# Substitutions in a minibinder against a Fusobacterium TerB family protein

The starting design was a 64-residue, three-helix minibinder set against a largely helical surface of a TerB family tellurite resistance protein from an unclassified Fusobacterium.

Starting design: FREILNFLIEQAKLQGVTADEMAREVIKRGNAITQYFRDQGQHGAADMFSEIVQEDVRRIRKNL

Target: MLLKQLSNKDKEYFWILTNYLMMADGKIADEEIAIMKEYAEEMEYEKKIEKVSKEEVEKVVENLKSHSPREKRIIYFELLALAFSDLVFADEEKMFLDEVGEKFGISENERNEMIDIVNGLTILYRDIYQFINKNN

Binder helix 1 ran along target Y125, Y129 and I132, with its N-terminal end near target E38 and E42. Helix 2 lay across target I117, L124 and I128, and helix 3 covered target F77, I117 and L121. All structures and binding outcomes here were predicted in silico, not measured.

## Mutant 1

R to A at position 2, with Q to E at position 11, was predicted to be strongly beneficial. In helix 1, binder R2 had formed salt bridges with target E42 and E78, whereas A2 nestled against target M1 and Y39. Binder E11 packed against target Y129, I132 and N133, which glutamine had only grazed. Closer packing may have outweighed the lost charge pairs, though neither substitution could be credited alone. This mutant became the parent.

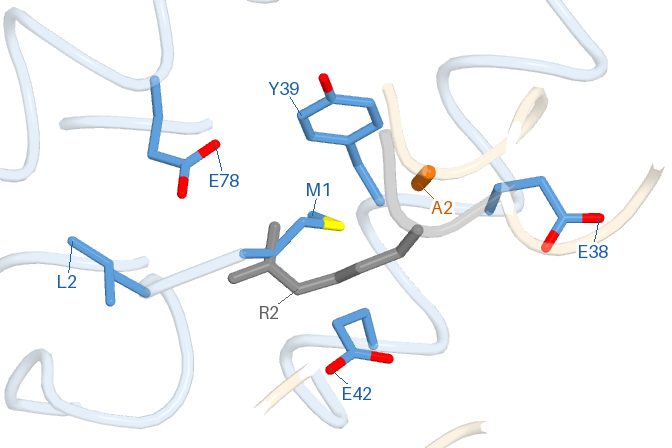
R to A at position 2 near target M1, Y39, E42 and E78, with the old side chain gray, the new one orange and target residues blue. These views use one predicted model apiece and draw its polar contacts as dashes; some don't hold up in repeat predictions, and the text doesn't count them.

## Mutant 2

E to N at position 11 was predicted to weaken binding. Asparagine hydrogen-bonded to target N133 and still met I132, but lost Y129, suggesting that glutamate's reach or charge mattered. The parent kept E11.

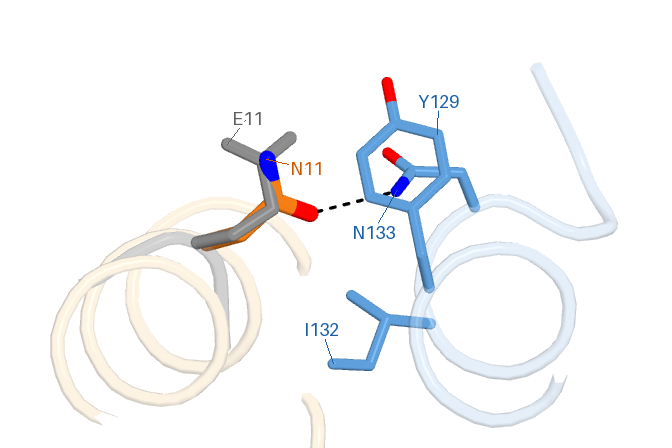
E to N at position 11, beside target Y129, I132 and N133.

## Mutant 3

Q to N at position 42, with E to A at position 55, was predicted to be highly damaging. The shorter loop residue at binder position 42 still touched target E113 but no longer hydrogen-bonded to D116. In helix 3, alanine gave up the contact with target M1. Either truncation could have been responsible, and both were dropped.

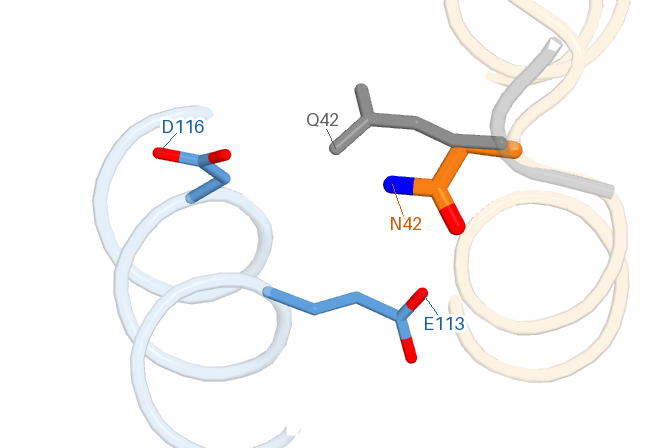
Q to N at position 42, beside target E113 and D116.

## Mutant 4

L to F at position 5, with N to R at position 6, was predicted to be advantageous. Binder F5 packed against target Y125, which leucine had scarcely reached, and binder R6 replaced a hydrogen bond to target E38 with a salt bridge. Aromatic packing and charge pairing were both plausible contributors, and the pair entered the parent.

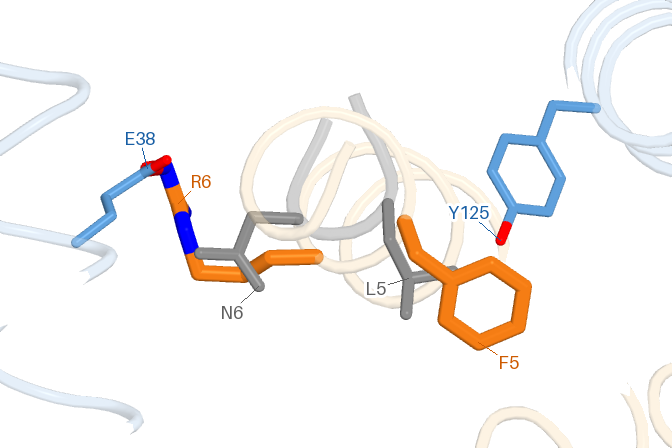
L to F at position 5 and N to R at position 6, with target Y125 and E38.

## Mutant 5

E to L at position 25 was predicted to be neutral. This helix 2 residue lay against target I128 and F131 in either form, so a more hydrophobic side chain apparently added little. The parent was unchanged.

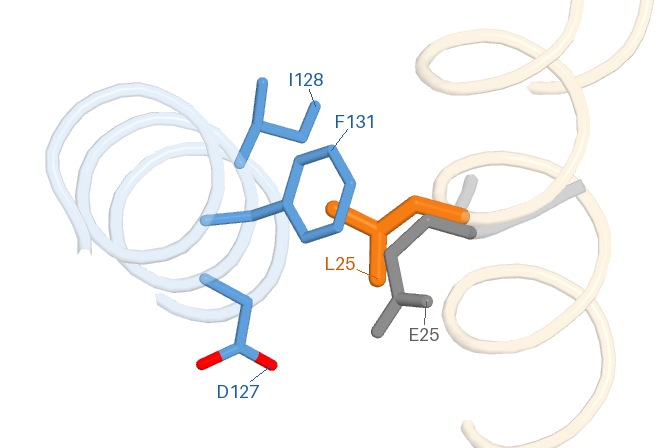
E to L at position 25, near target D127, I128 and F131.

## Mutant 6

A large loss of binding was predicted for A to K at position 45. Lysine in helix 3 retained alanine's contact with target I117, reached E113 and formed a salt bridge with D116. However, binder F37 lost target I117, and binder A2 lost target Y39. The long side chain may have disturbed the binder's seating, and it was rejected.

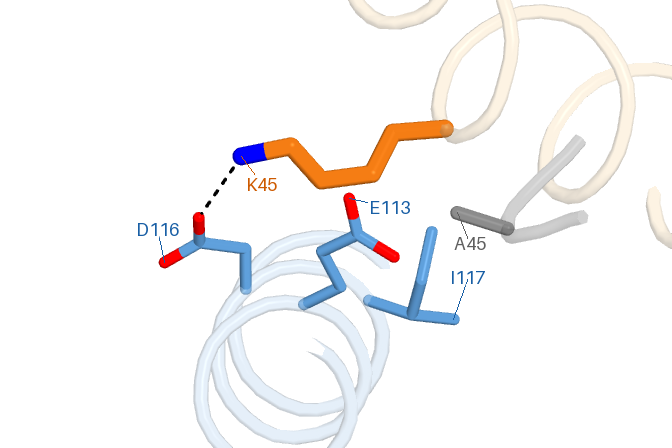
A to K at position 45, with target E113, D116 and I117.

## Mutant 7

I to V at position 4, with E to Q at position 25, was predicted to be tolerated. Valine preserved the packing against target Y125, while glutamine kept target F131 but lost I128. The salt bridge from binder R29 to target D127 also disappeared, at no evident net cost. Neither substitution was adopted.

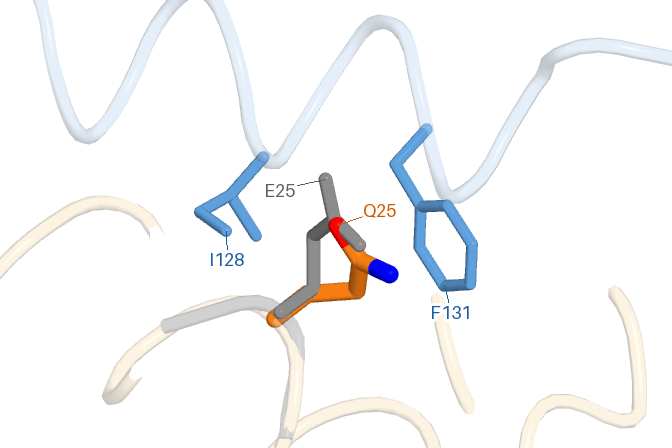
E to Q at position 25, beside target I128 and F131.

## Mutant 8

L to F at position 8, with I to M at position 52, was predicted to be severely deleterious. Binder F8 met the same target residues as leucine: Y125, I128, Y129 and I132. Binder M52 kept target F77 and L121 but exchanged L2 for I117, and binder A2 lost its target contacts. Altered shape at either hydrophobic site may have shifted the fit. The parent stood.

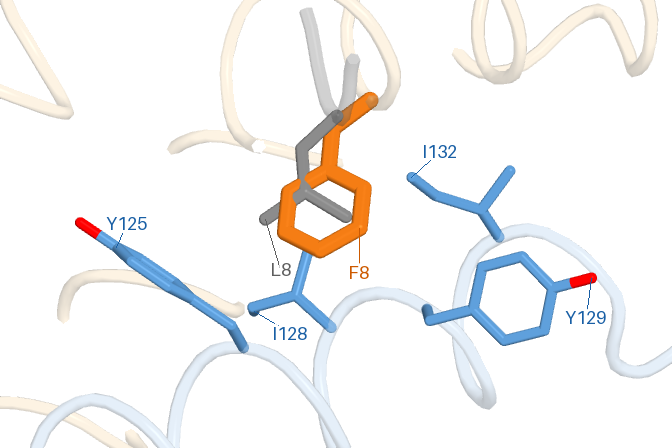
L to F at position 8, among target Y125, I128, Y129 and I132.

## Mutant 9

M to R at position 22, with R to K at position 29, was predicted to weaken binding greatly. In the parent's helix 2, M22 had rested on target I132 and R29 had paired with target D127. The mutant could not be placed reliably on the target, so its contacts were unknown. A charge beside hydrophobic I132 was one possible cause, and the pair was discarded.

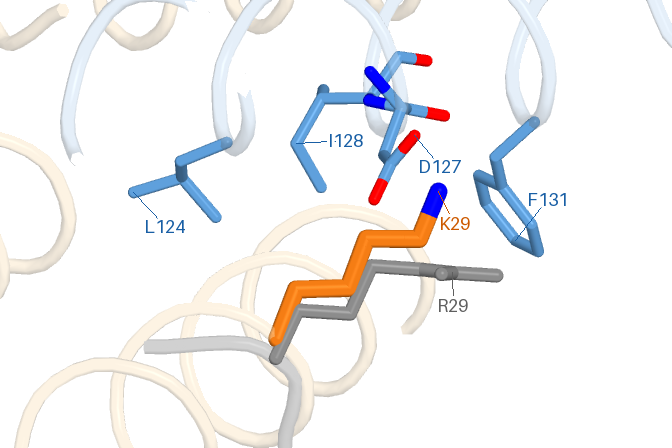
R to K at position 29, laid onto the parent's pose near target L124, D127, I128 and F131.

## Mutant 10

Q to H at position 42, with M to L at position 48, was predicted to be very damaging. Histidine, like asparagine earlier, touched target E113 without the hydrogen bond to D116. Leucine kept target L2 and F77 but lost I117, perhaps for want of methionine's length. The effects could not be separated, and neither substitution was kept.

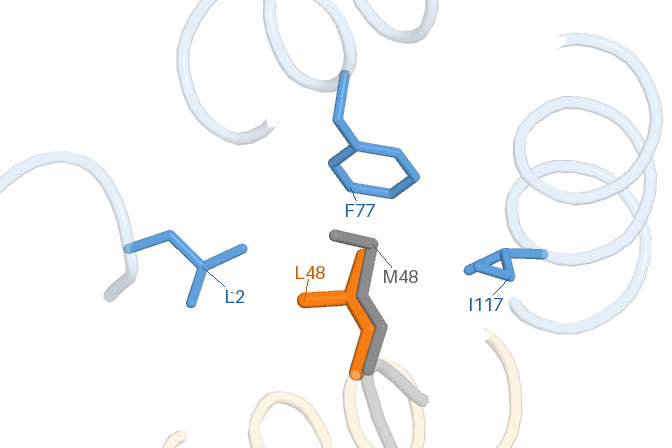
M to L at position 48, with target L2, F77 and I117.

## Mutant 11

F to M at position 1 was predicted to strengthen binding. The binder's N-terminal residue still packed against target L121 and Y125, but its backbone hydrogen bond moved from target Y39 to S85. A flexible hydrophobic side chain may have let the terminus settle better than a rigid ring did. This mutant became the parent.

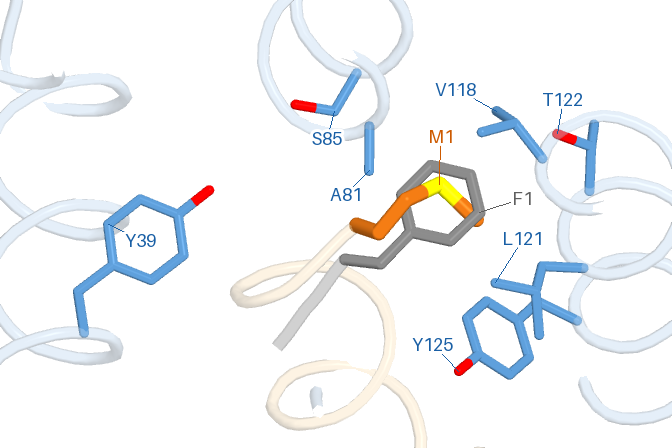
F to M at position 1, near target Y39, S85, L121 and Y125.

## Mutant 12

I to V at position 4, with E to R at position 55, was predicted to be markedly deleterious. Valine again kept target Y125. Binder R55 replaced a like-charge approach to target E42 with salt bridges to E42 and E78, but binder A2 lost target M1 and Y39, and binder R6 lost its salt bridge to target E41. Because valine had been tolerated in mutant 7, arginine was the likelier cause, possibly by displacing the binder's N-terminal end. Both were dropped.

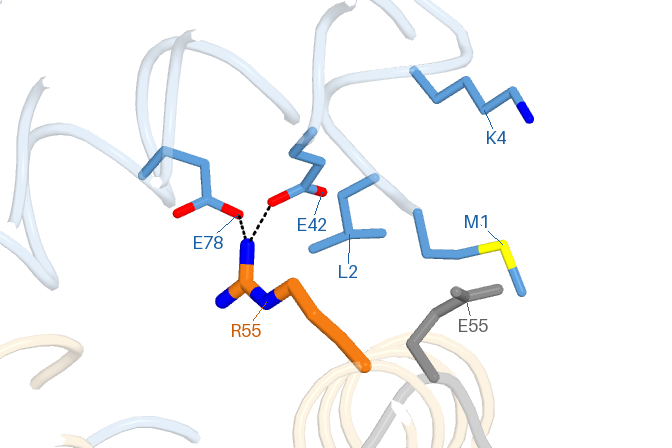
E to R at position 55, near target M1, E42 and E78.

## Mutant 13

Weaker binding was predicted for F to L at position 5 with F to V at position 49. Binder L5 no longer held target Y125, and V49 in helix 3 touched target I117 in place of G120 and L121. Smaller side chains probably covered these surfaces less well, so the parent retained both rings.

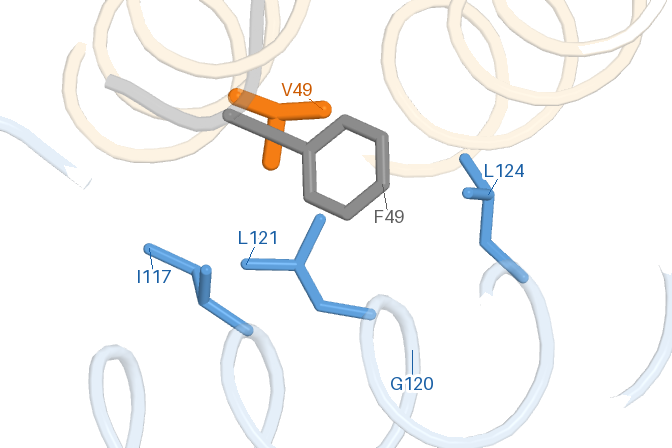
F to V at position 49, with target I117, G120, L121 and L124.

## Mutant 14

E to F at position 3, with A to M at position 45, was predicted to be highly deleterious. Binder F3 kept target I35 and added S85. Binder M45 spread from target I117 onto E113 and D116, while binder F37 and Q42 lost packing on that patch. This echoed the lysine at position 45 and suggested crowding, although F3 could have contributed. The parent remained.

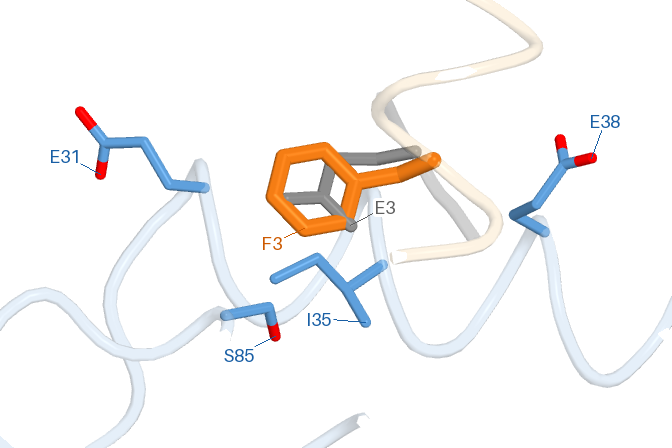
E to F at position 3, near target E31, I35, E38 and S85.

## Mutant 15

E to Q at position 3, with Q to F at position 15, was predicted to be neutral. Binder Q3 touched target I35 as glutamate had. At the far end of helix 1, F15 extended from target I132 to N133 and N136, but binder E11 lost N133, perhaps offsetting any gain. Neither was carried forward.

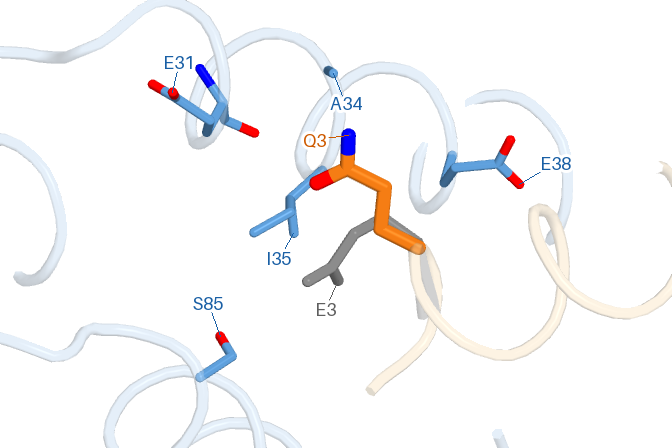
E to Q at position 3, near target E31, I35 and E38.

## Mutant 16

Predicted binding was essentially unchanged by E to Q at position 21. Both side chains only brushed target F131 from helix 2, consistent with a peripheral site where charge mattered little. The parent kept E21.

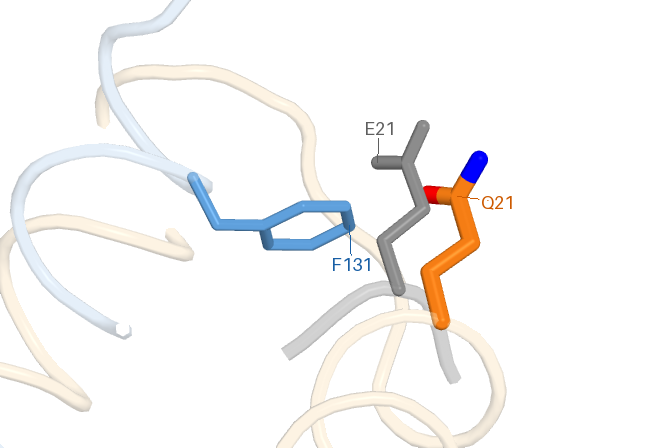
E to Q at position 21, beside target F131.

## Mutant 17

Q to W at position 15, with R to W at position 58, was predicted to be tolerated. Binder W15 kept target I132, added N136 and hydrogen-bonded to N133. In helix 3, W58 reached target K4, where arginine had made no lasting contact. Binder E11 lost target N133 and binder R59 lost its salt bridge to target E38, so gains and losses may have cancelled. Neither tryptophan was retained.

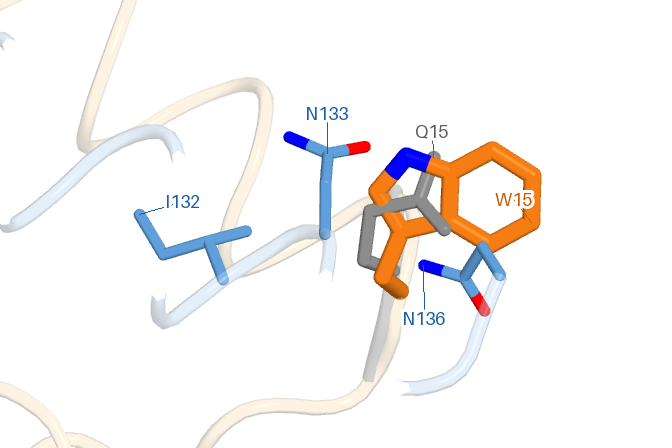
Q to W at position 15, with target I132, N133 and N136.

## Mutant 18

R to V at position 6, with E to S at position 25, was predicted to have little effect. Valine touched target E38 without arginine's salt bridges to E38 and E41. Serine kept target F131 but lost I128, and binder R29 again lost its salt bridge to target D127. These charge pairs seemed dispensable, hinting that F5 had mattered more than R6 in mutant 4. The parent was kept.

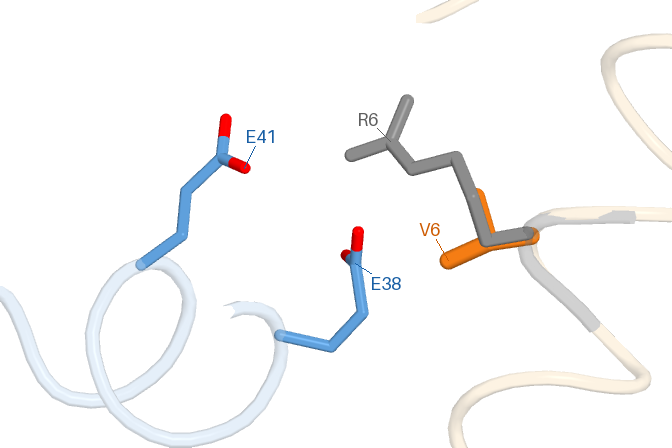
R to V at position 6, beside target E38 and E41.

## Final design and the target's preferences

Mutant 11 was the best design overall, predicted to bind far better than the start through a confidently modelled interface. It carried the substitutions that gave binder M1, A2, F5, R6 and E11.

Final design: MAEIFRFLIEEAKLQGVTADEMAREVIKRGNAITQYFRDQGQHGAADMFSEIVQEDVRRIRKNL

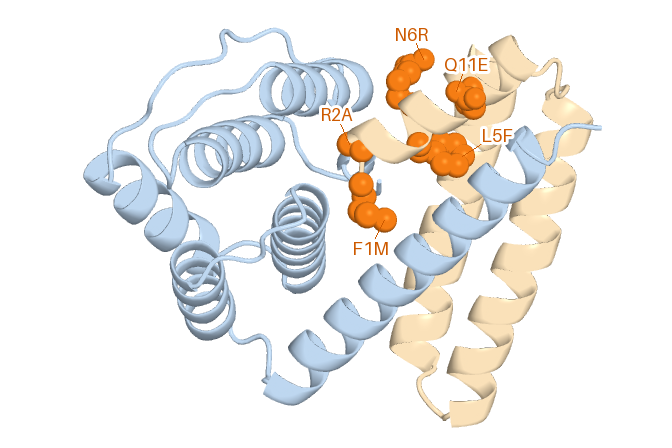
The final complex, with the target pale blue, the binder pale orange and side chains differing from the start as orange spheres.

The predictions favored close hydrophobic packing along the target helix running from I117 to I132. Single substitutions supported flexible methionine over phenylalanine at binder position 1, glutamate over asparagine at 11, and small alanine over lysine at 45. Paired substitutions suggested, less certainly, alanine at 2, aromatic rings at 5 and 49, and hydrogen-bonding glutamine at 42. They also favored leaving binder L8, M22, M48 and I52 against the target's hydrophobic surface, and retaining R29 and E55.

Binder positions 4, 6, 15, 21, 25 and 58 appeared permissive. The predictions argued against long side chains at position 45, and against adding salt bridges to the target's acidic residues at the expense of neighboring packing.